Substitutions in a minibinder against methylmalonyl-CoA epimerase

The target is methylmalonyl-CoA epimerase, the enzyme that interconverts the two epimers of methylmalonyl-CoA. The site spans strands, helices and loops, with a largely hydrophobic patch bordered by acidic and basic side chains. All structures and outcomes here are computed rather than measured, with each ranking drawn from a predicted interface.

Target sequence: MVTEGVACSIARVQARGIHHLGVAVEDLDAAVTTYERIFGARLEHRETVPDQGVEAASLKVGEGRVELLASLGEETPVGKFLNKRGPGMHHVAYEVADVRAAIDELAEQGVELVDEEPRQGLFGLEVAFLHPDAVDGVLSELVRHA

Starting binder, 77 residues: NDADEDADLFFYFLAASVRASNQSPEKKLKSLKRLFRMYAKRVGLLSDDLVERIDAVETPDEAVDFFLEFVRRRAAS

Predicted starting complex, target first:
Amino acid sequence: MVTEGVACSIARVQARGIHHLGVAVEDLDAAVTTYERIFGARLEHRETVPDQGVEAASLKVGEGRVELLASLGEETPVGKFLNKRGPGMHHVAYEVADVRAAIDELAEQGVELVDEEPRQGLFGLEVAFLHPDAVDGVLSELVRHA
Amino acid sequence: NDADEDADLFFYFLAASVRASNQSPEKKLKSLKRLFRMYAKRVGLLSDDLVERIDAVETPDEAVDFFLEFVRRRAAS
Repeated sequence: MVTEGVACSIARVQARGIHHLGVAVEDLDAAVTTYERIFGARLEHRETVPDQGVEAASLKVGEGRVELLASLGEETPVGKFLNKRGPGMHHVAYEVADVRAAIDELAEQGVELVDEEPRQGLFGLEVAFLHPDAVDGVLSELVRHA
Repeated sequence: NDADEDADLFFYFLAASVRASNQSPEKKLKSLKRLFRMYAKRVGLLSDDLVERIDAVETPDEAVDFFLEFVRRRAAS
């Protein structure tokens, strides 16, 4: 079954895999050290985003990534998460070939999207978030390396 | 309840993420209004009056101030 010269809509929406697991943590330095010690993780990037109230670290763990999120204060979004839920899993990101095409396909399917077009995320990623209700209460995002 | 608390937490995170993006102010405003409508509907507080108030917001900063205060008041009640 071969489709000549036509982009397959299945290929445009199919995730290539899980790009990263987002994890909220109390102390970013300590968490980086823990992942390095326990899992042999490798710190790739670290970024402070004052406007979002977060400091983040991207760690390579085998073929995948963990994105650690620490708050810049109690009143920040991650700070509120930590206060209510404690440290733990925050979101999952799925790598896609084309974020715009994935948005269009999901919107056509009636999937609740936060972003109607791709935008810039952390670490140079192109991103789009789905509403948590779309994935059984799990905050999910689509990503592509820019 | 627990579901409402999750809605609050994800609203705070997503609103901040949209605000911090490189999108134009007009696109940010559209996204913030859409996000807040989904939030208000989920927590059972979306009304014709609230929709009119949402529609009257003209800038992303105004949207953030209004929507975050609304969420804060609901969470405190």

The binder's first helix lies across the patch, and the following loop and second helix meet its border. Each trial is compared with the parent sequence, meaning the best design so far. Substituted residues always belong to the binder, and the residues they contact belong to the target.

Trial 1. Ala16 to Gln changes a first-helix residue that rests against target Gln52 and Pro77. The variant ranks worse and is set aside. Gln16 keeps both contacts and adds a hydrogen bond to the backbone of Asp51. That bond may not repay the cost of taking a polar amide partly out of water.

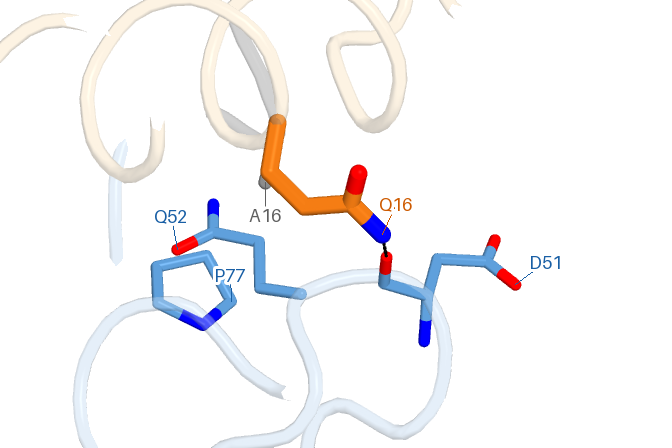
Ala16 to Gln, with the old side chain in gray, the new one in orange, and target Asp51, Gln52 and Pro77 in blue. Throughout, dashed lines are the polar contacts of just the one model drawn; the text follows the consensus of the predictions, so the two can differ.

Trial 2. Lys27 to Leu comes with Arg72 to Glu. Lys27, in the second helix, forms a salt bridge with target Glu117, while Arg72, in the fourth, has no steady partner. Predicted affinity increases, and both substitutions enter the parent sequence. Leu27 still lies against Glu117, and Glu72 pairs with target Lys80. The new salt bridge may be worth more than the old, though neither substitution is tested alone.

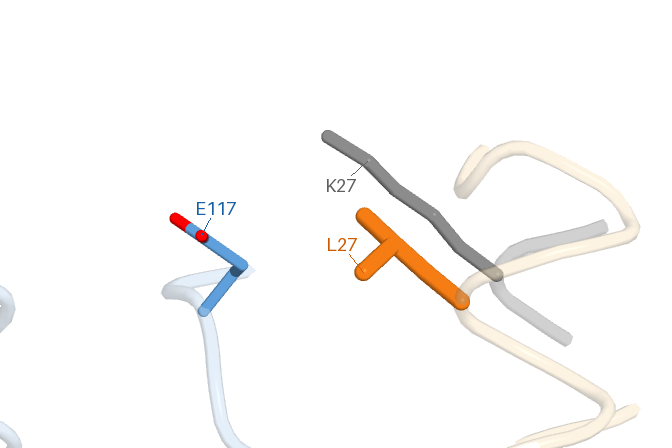
Lys27 to Leu beside target Glu117.

Trial 3. Phe10 to Tyr is paired with Ser31 to Asn. Phe10, in the first helix, sits against target Pro132 and Leu139, and Ser31, in the second, grazes Val114 and Asp115. The pair comes out behind in the prediction and is dropped. Tyr10 keeps the same partners, and Asn31 adds only a faint touch on Glu116, so the contacts do not explain the loss.

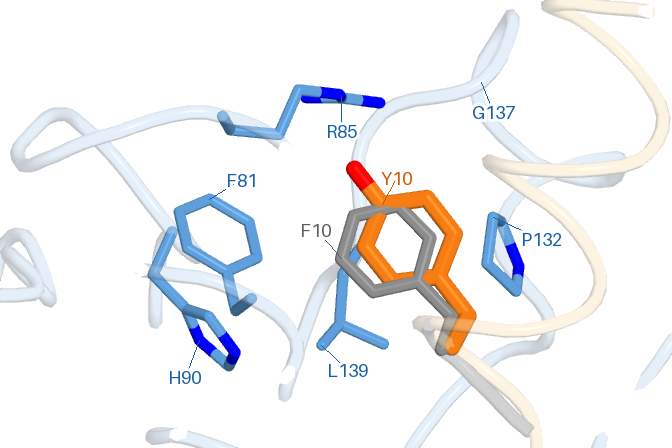
Phe10 to Tyr among target Phe81, His90, Pro132 and Leu139.

Trial 4. Arg42 to Met replaces a second-helix residue that forms a salt bridge with target Asp133. The ranking is about the same, so Arg42 stays. Met42 lies against His131 and Asp133, and this packing may make up for the missing charge pair.

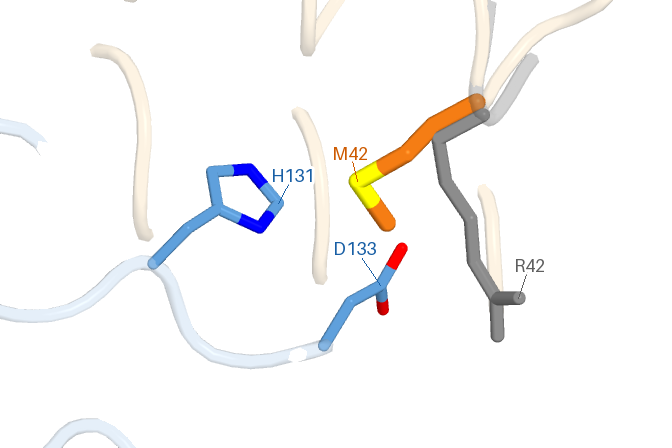
Arg42 to Met beside target His131 and Asp133.

Trial 5. Leu9 to Tyr comes with Leu27 to Asp. Leu9, in the first helix, nestles among target Lys80, Phe81, Lys84 and Arg85, while Leu27 touches Glu117. By the model, the variant is far less likely to bind, and the parent sequence stands. Tyr9 retains only Phe81, Asp27 hardly reaches Glu117, and binder Lys30 loses a salt bridge to target Glu116. The ring may fit poorly in leucine's niche, the aspartate may be repelled by the target's acidic loop, or both.

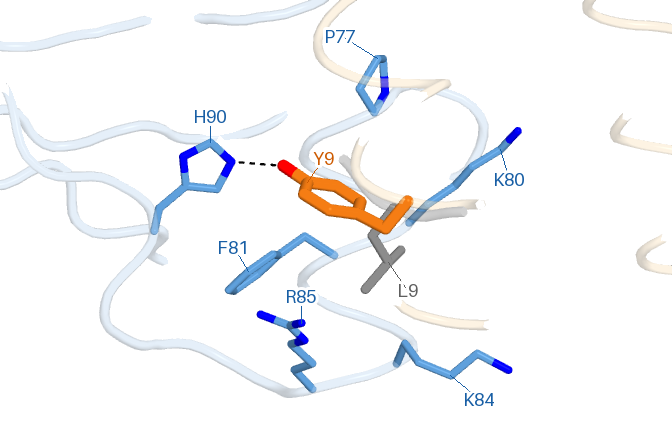
Leu9 to Tyr among target Lys80, Phe81, Lys84 and Arg85.

Trial 6. Ser21 to Glu and Gln23 to His alter the binder's loop, where Ser21 brushes target Arg119 and Gln23 rests against it. Predicted affinity decreases sharply, and neither is kept. Glu21 gains a salt bridge with Arg119 but sits near Asp115. His23 contacts Glu117 and Arg119 and hydrogen bonds to the backbone of Pro118, while binder Ala20 leaves target Asp51. Charge repulsion or crowding may outweigh the added bonds.

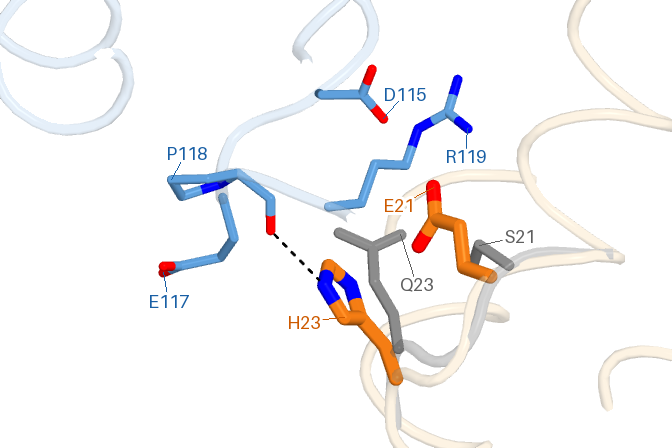
Ser21 to Glu and Gln23 to His near target Asp115, Glu117, Pro118 and Arg119.

Trial 7. Phe10 to Tyr is combined with Phe13 to Tyr. Phe10 touches target Pro132 and Leu139, and Phe13, a helical turn along, touches Pro77, His90, Phe129 and Leu139. The prediction is essentially level, and both phenylalanines stay. The tyrosines keep those partners, and Tyr13 adds Leu69, Val78 and a hydrogen bond to Gln52. Binder Asn22 loses its hydrogen bond to target Gln120, so gains and losses may cancel.

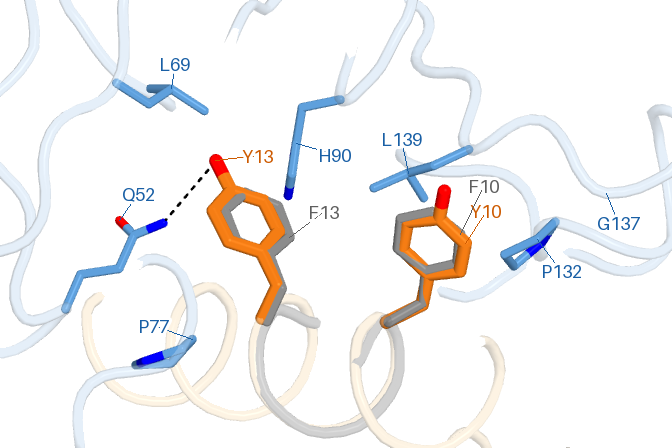
Phe10 to Tyr and Phe13 to Tyr with target Gln52, Leu69, Pro77, His90, Pro132 and Leu139.

Trial 8. Phe10 to Ala comes with Leu35 to Glu. Phe10 contacts target Pro132 and Leu139, and Leu35, in the second helix, leans on Val114. This variant ranks worse and is not carried forward. Ala10 scarcely reaches Pro132, and Glu35 keeps Val114 but brings its charge near Asp115. Lost hydrophobic packing and repulsion are both plausible causes, despite a new hydrogen bond from the backbone of binder Asp2 to target Arg85.

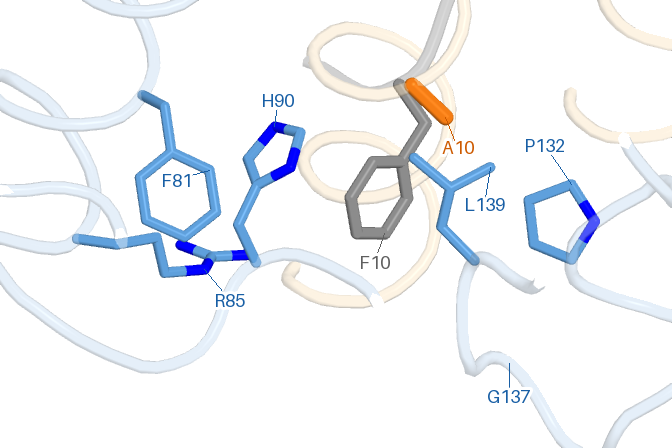
Phe10 to Ala among target Phe81, His90, Pro132 and Leu139.

Trial 9. Phe10 to Trp changes the ring against target Pro132 and Leu139, and Met38 to Thr changes a second-helix residue against His131. Predicted affinity holds about steady, leaving the parent sequence as it is. Trp10 also reaches Phe81 and His90, and Thr38 adds a hydrogen bond to Glu112. Binder Gln23 bonds to the backbone of target Glu117, but binder Glu72 loses its salt bridge. There appears to be room for a larger ring, without net benefit in this pairing.

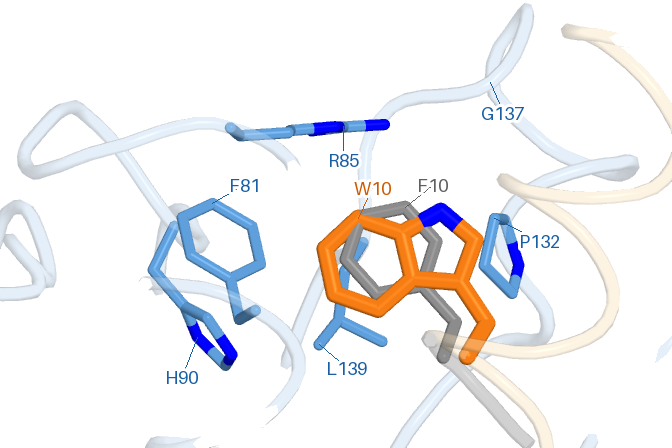
Phe10 to Trp among target Phe81, His90, Pro132 and Leu139.

Trial 10. Ser17 to Asp is paired with Gln23 to Asn. Ser17, in the first helix, hydrogen bonds to target Arg119 through both backbone and side chain, and Gln23 lies against the same arginine. The model finds this variant less likely to bind, and it is dropped. Asp17 forms a salt bridge with Arg119 and touches Phe129, but sits near Asp115, while Asn23 only skims Glu117 and Pro118. Binder Ala20 loses its contact with target Asp51, and binder Asn22 its bond to target Gln120. As in trial 6, an acid near Arg119 may pay for approaching Asp115.

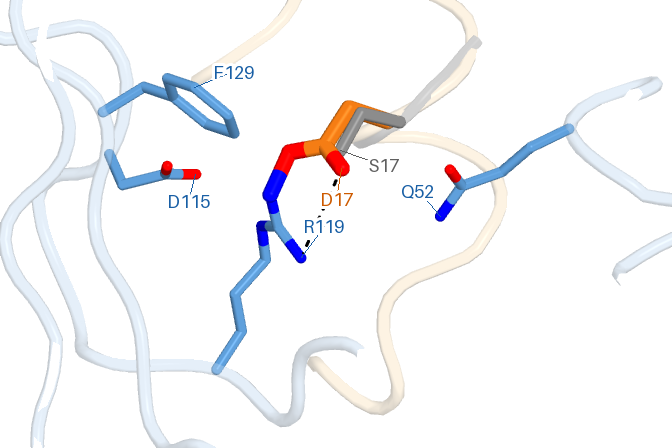
Ser17 to Asp with target Gln52, Asp115, Arg119 and Phe129.

Trial 11. Ala16 to Leu replaces a methyl group that, in the current parent sequence, touches target Gln52. It comes out ahead in the prediction and is carried forward. Leu16 covers Gln52 and Pro77. Binder Phe10 gains target Phe81, and binder Phe11 gains target His131 and Pro132, although binder Asn22, Leu27 and Lys30 each lose an interaction. Set beside the glutamine of trial 1, this suggests that added bulk helps here when it is nonpolar.

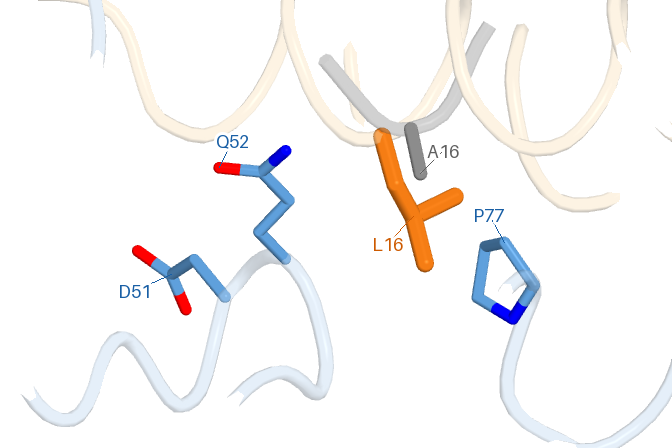
Ala16 to Leu beside target Asp51, Gln52 and Pro77.

Trial 12. Asn22 to Asp alters a loop residue that rests on target Gln120 and hydrogen bonds to its backbone. The ranking hardly moves, and Asn22 is retained. Asp22 makes the same contacts, which suggests that the added charge matters little here.

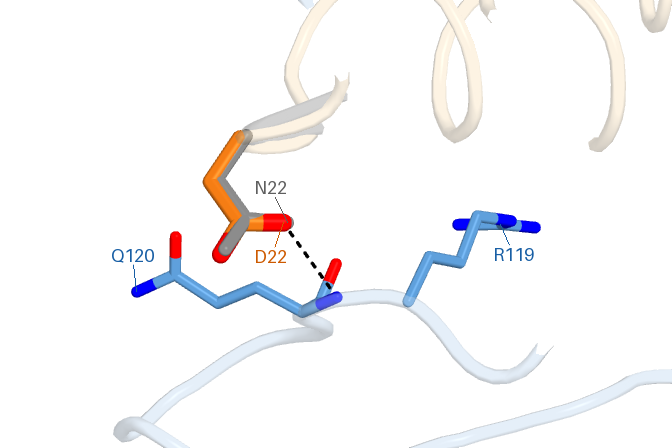
Asn22 to Asp beside target Arg119 and Gln120.

Trial 13. Val18 to Gln comes with Met38 to Tyr. Val18, in the first helix, lightly touches target Asp115 and Arg119, and Met38 now lies against Glu112, Val114 and His131. The variant ranks far worse and is discarded. Gln18 hydrogen bonds to Asp115 and the Val114 backbone, while Tyr38 bonds to Asp133 but leaves Val114. Binder Glu5 and Leu27 gain contacts, but binder Phe11, Ser17 and Arg42 each lose one. The larger polar side chains may make their bonds at the expense of the surrounding fit.

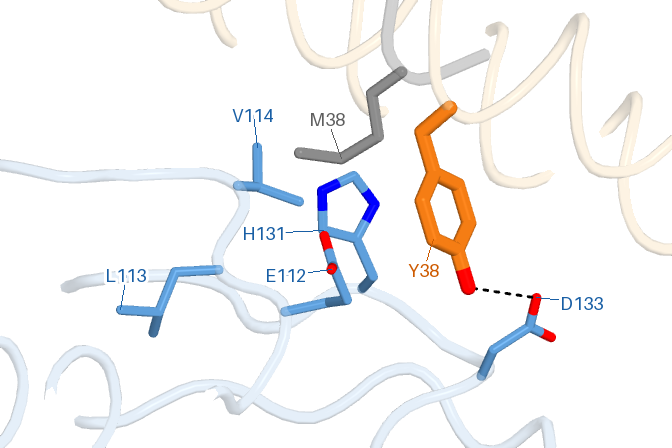
Met38 to Tyr with target Glu112, Val114, His131 and Asp133.

Trial 14. Ser21 to Leu changes a loop residue that now sits against target Arg119. The variant falls far behind in the prediction, so Ser21 stays. The model cannot place this binder with confidence, leaving no new contacts to interpret. Together with trial 6, the result suggests that the loop needs a small residue here.

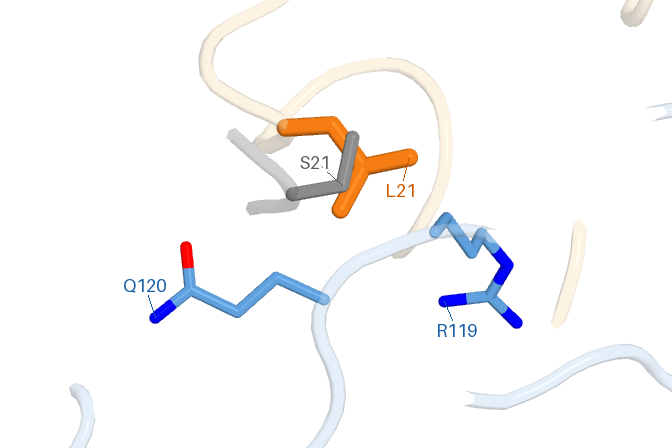
Ser21 to Leu near target Arg119 and Gln120.

Trial 15. Tyr12 to Ser and Val18 to Ile both lie in the first helix. Tyr12 contacts target Thr76, Pro77 and Lys80 and hydrogen bonds to the backbone of Glu75, while Val18 grazes Asp115 and Arg119. By the model, the variant is more likely to bind, and both substitutions are kept. Ser12 touches only Pro77, and Ile18 settles against Arg119. Binder Phe10 gains target His90, and binder Phe13 trades target Pro77 for Leu69. The helix may seat better on the patch, but the credit cannot be divided between the substitutions.

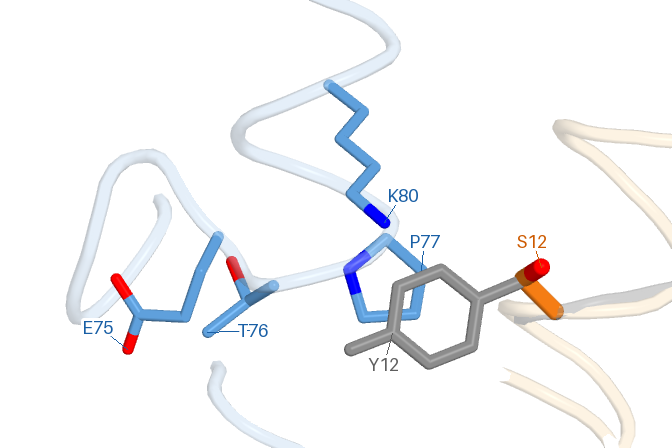
Tyr12 to Ser beside target Glu75, Thr76, Pro77 and Lys80.

Trial 16. Phe10 to Tyr is paired with Ala20 to Tyr. Phe10 now contacts target Phe81, His90, Pro132 and Leu139, and Ala20, at the end of the first helix, touches Asp51 and Gln52. Predicted affinity decreases greatly, and the parent sequence stands. Tyr10 loses His90, while Tyr20 keeps alanine's partners. Since Tyr10 is tolerated in trial 7, crowding at position 20 is plausible, but the contacts do not settle the cause.

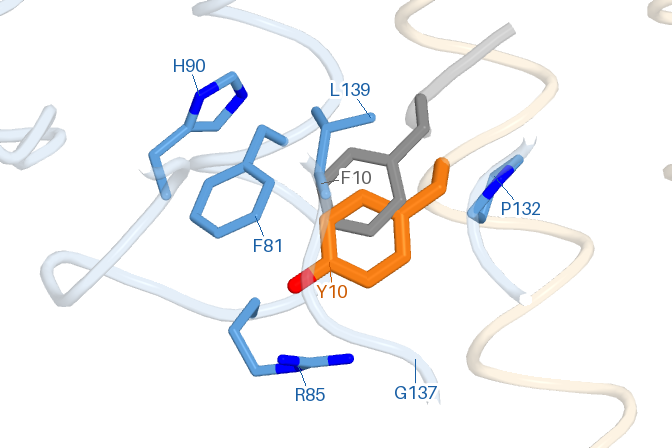
Phe10 to Tyr with target Phe81, His90, Pro132 and Leu139.

The best design overall comes from trial 15 and carries Tyr12 to Ser, Ala16 to Leu, Val18 to Ile, Lys27 to Leu and Arg72 to Glu. It ranks far better than the start, and its interface is predicted with confidence.

Final binder: NDADEDADLFFSFLALSIRASNQSPELKLKSLKRLFRMYAKRVGLLSDDLVERIDAVETPDEAVDFFLEFVERRAAS

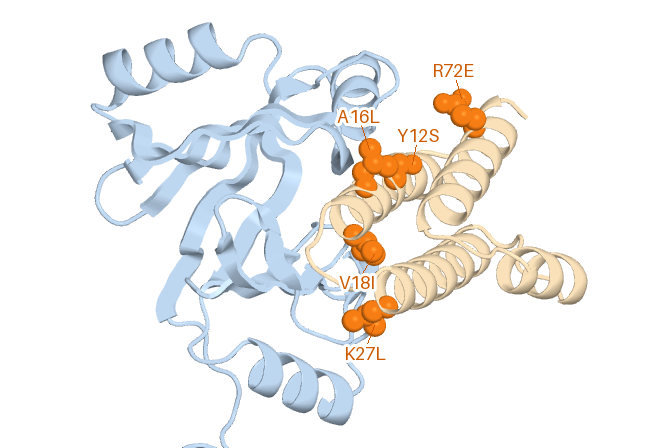
The final complex, with the target in pale blue, the binder in pale orange, and side chains that differ from the start as orange spheres.

The predictions favor a hydrophobic face on the binder's first helix. Leu9 lies against target Phe81, and aromatic rings at positions 10 and 13 join Leu14 to cover target His90, Phe129, Pro132 and Leu139. Leucine at position 16, against target Gln52 and Pro77, is the one gain traced to a single substitution. Ser12 with Ile18, and Leu27 with Glu72, are favored as pairs. Near target Arg119, the model prefers serines at binder positions 17 and 21. Around the border, binder Asp6, Arg34 and Glu72 meet opposite charges on target Arg85, Glu116 and Lys80, while binder positions 22 and 42 tolerate the alternatives tried.

The predictions disfavor glutamine at binder position 16 and bulk at 21. On the weaker evidence of paired substitutions, they also disfavor alanine at 10, tyrosine at 9, 20 or 38, glutamine at 18, and acidic side chains near target Asp115 to Glu117. Extra hydrogen bonds or salt bridges often come without a better ranking, so the favored designs preserve the hydrophobic fit and match each charge to all of its neighbors.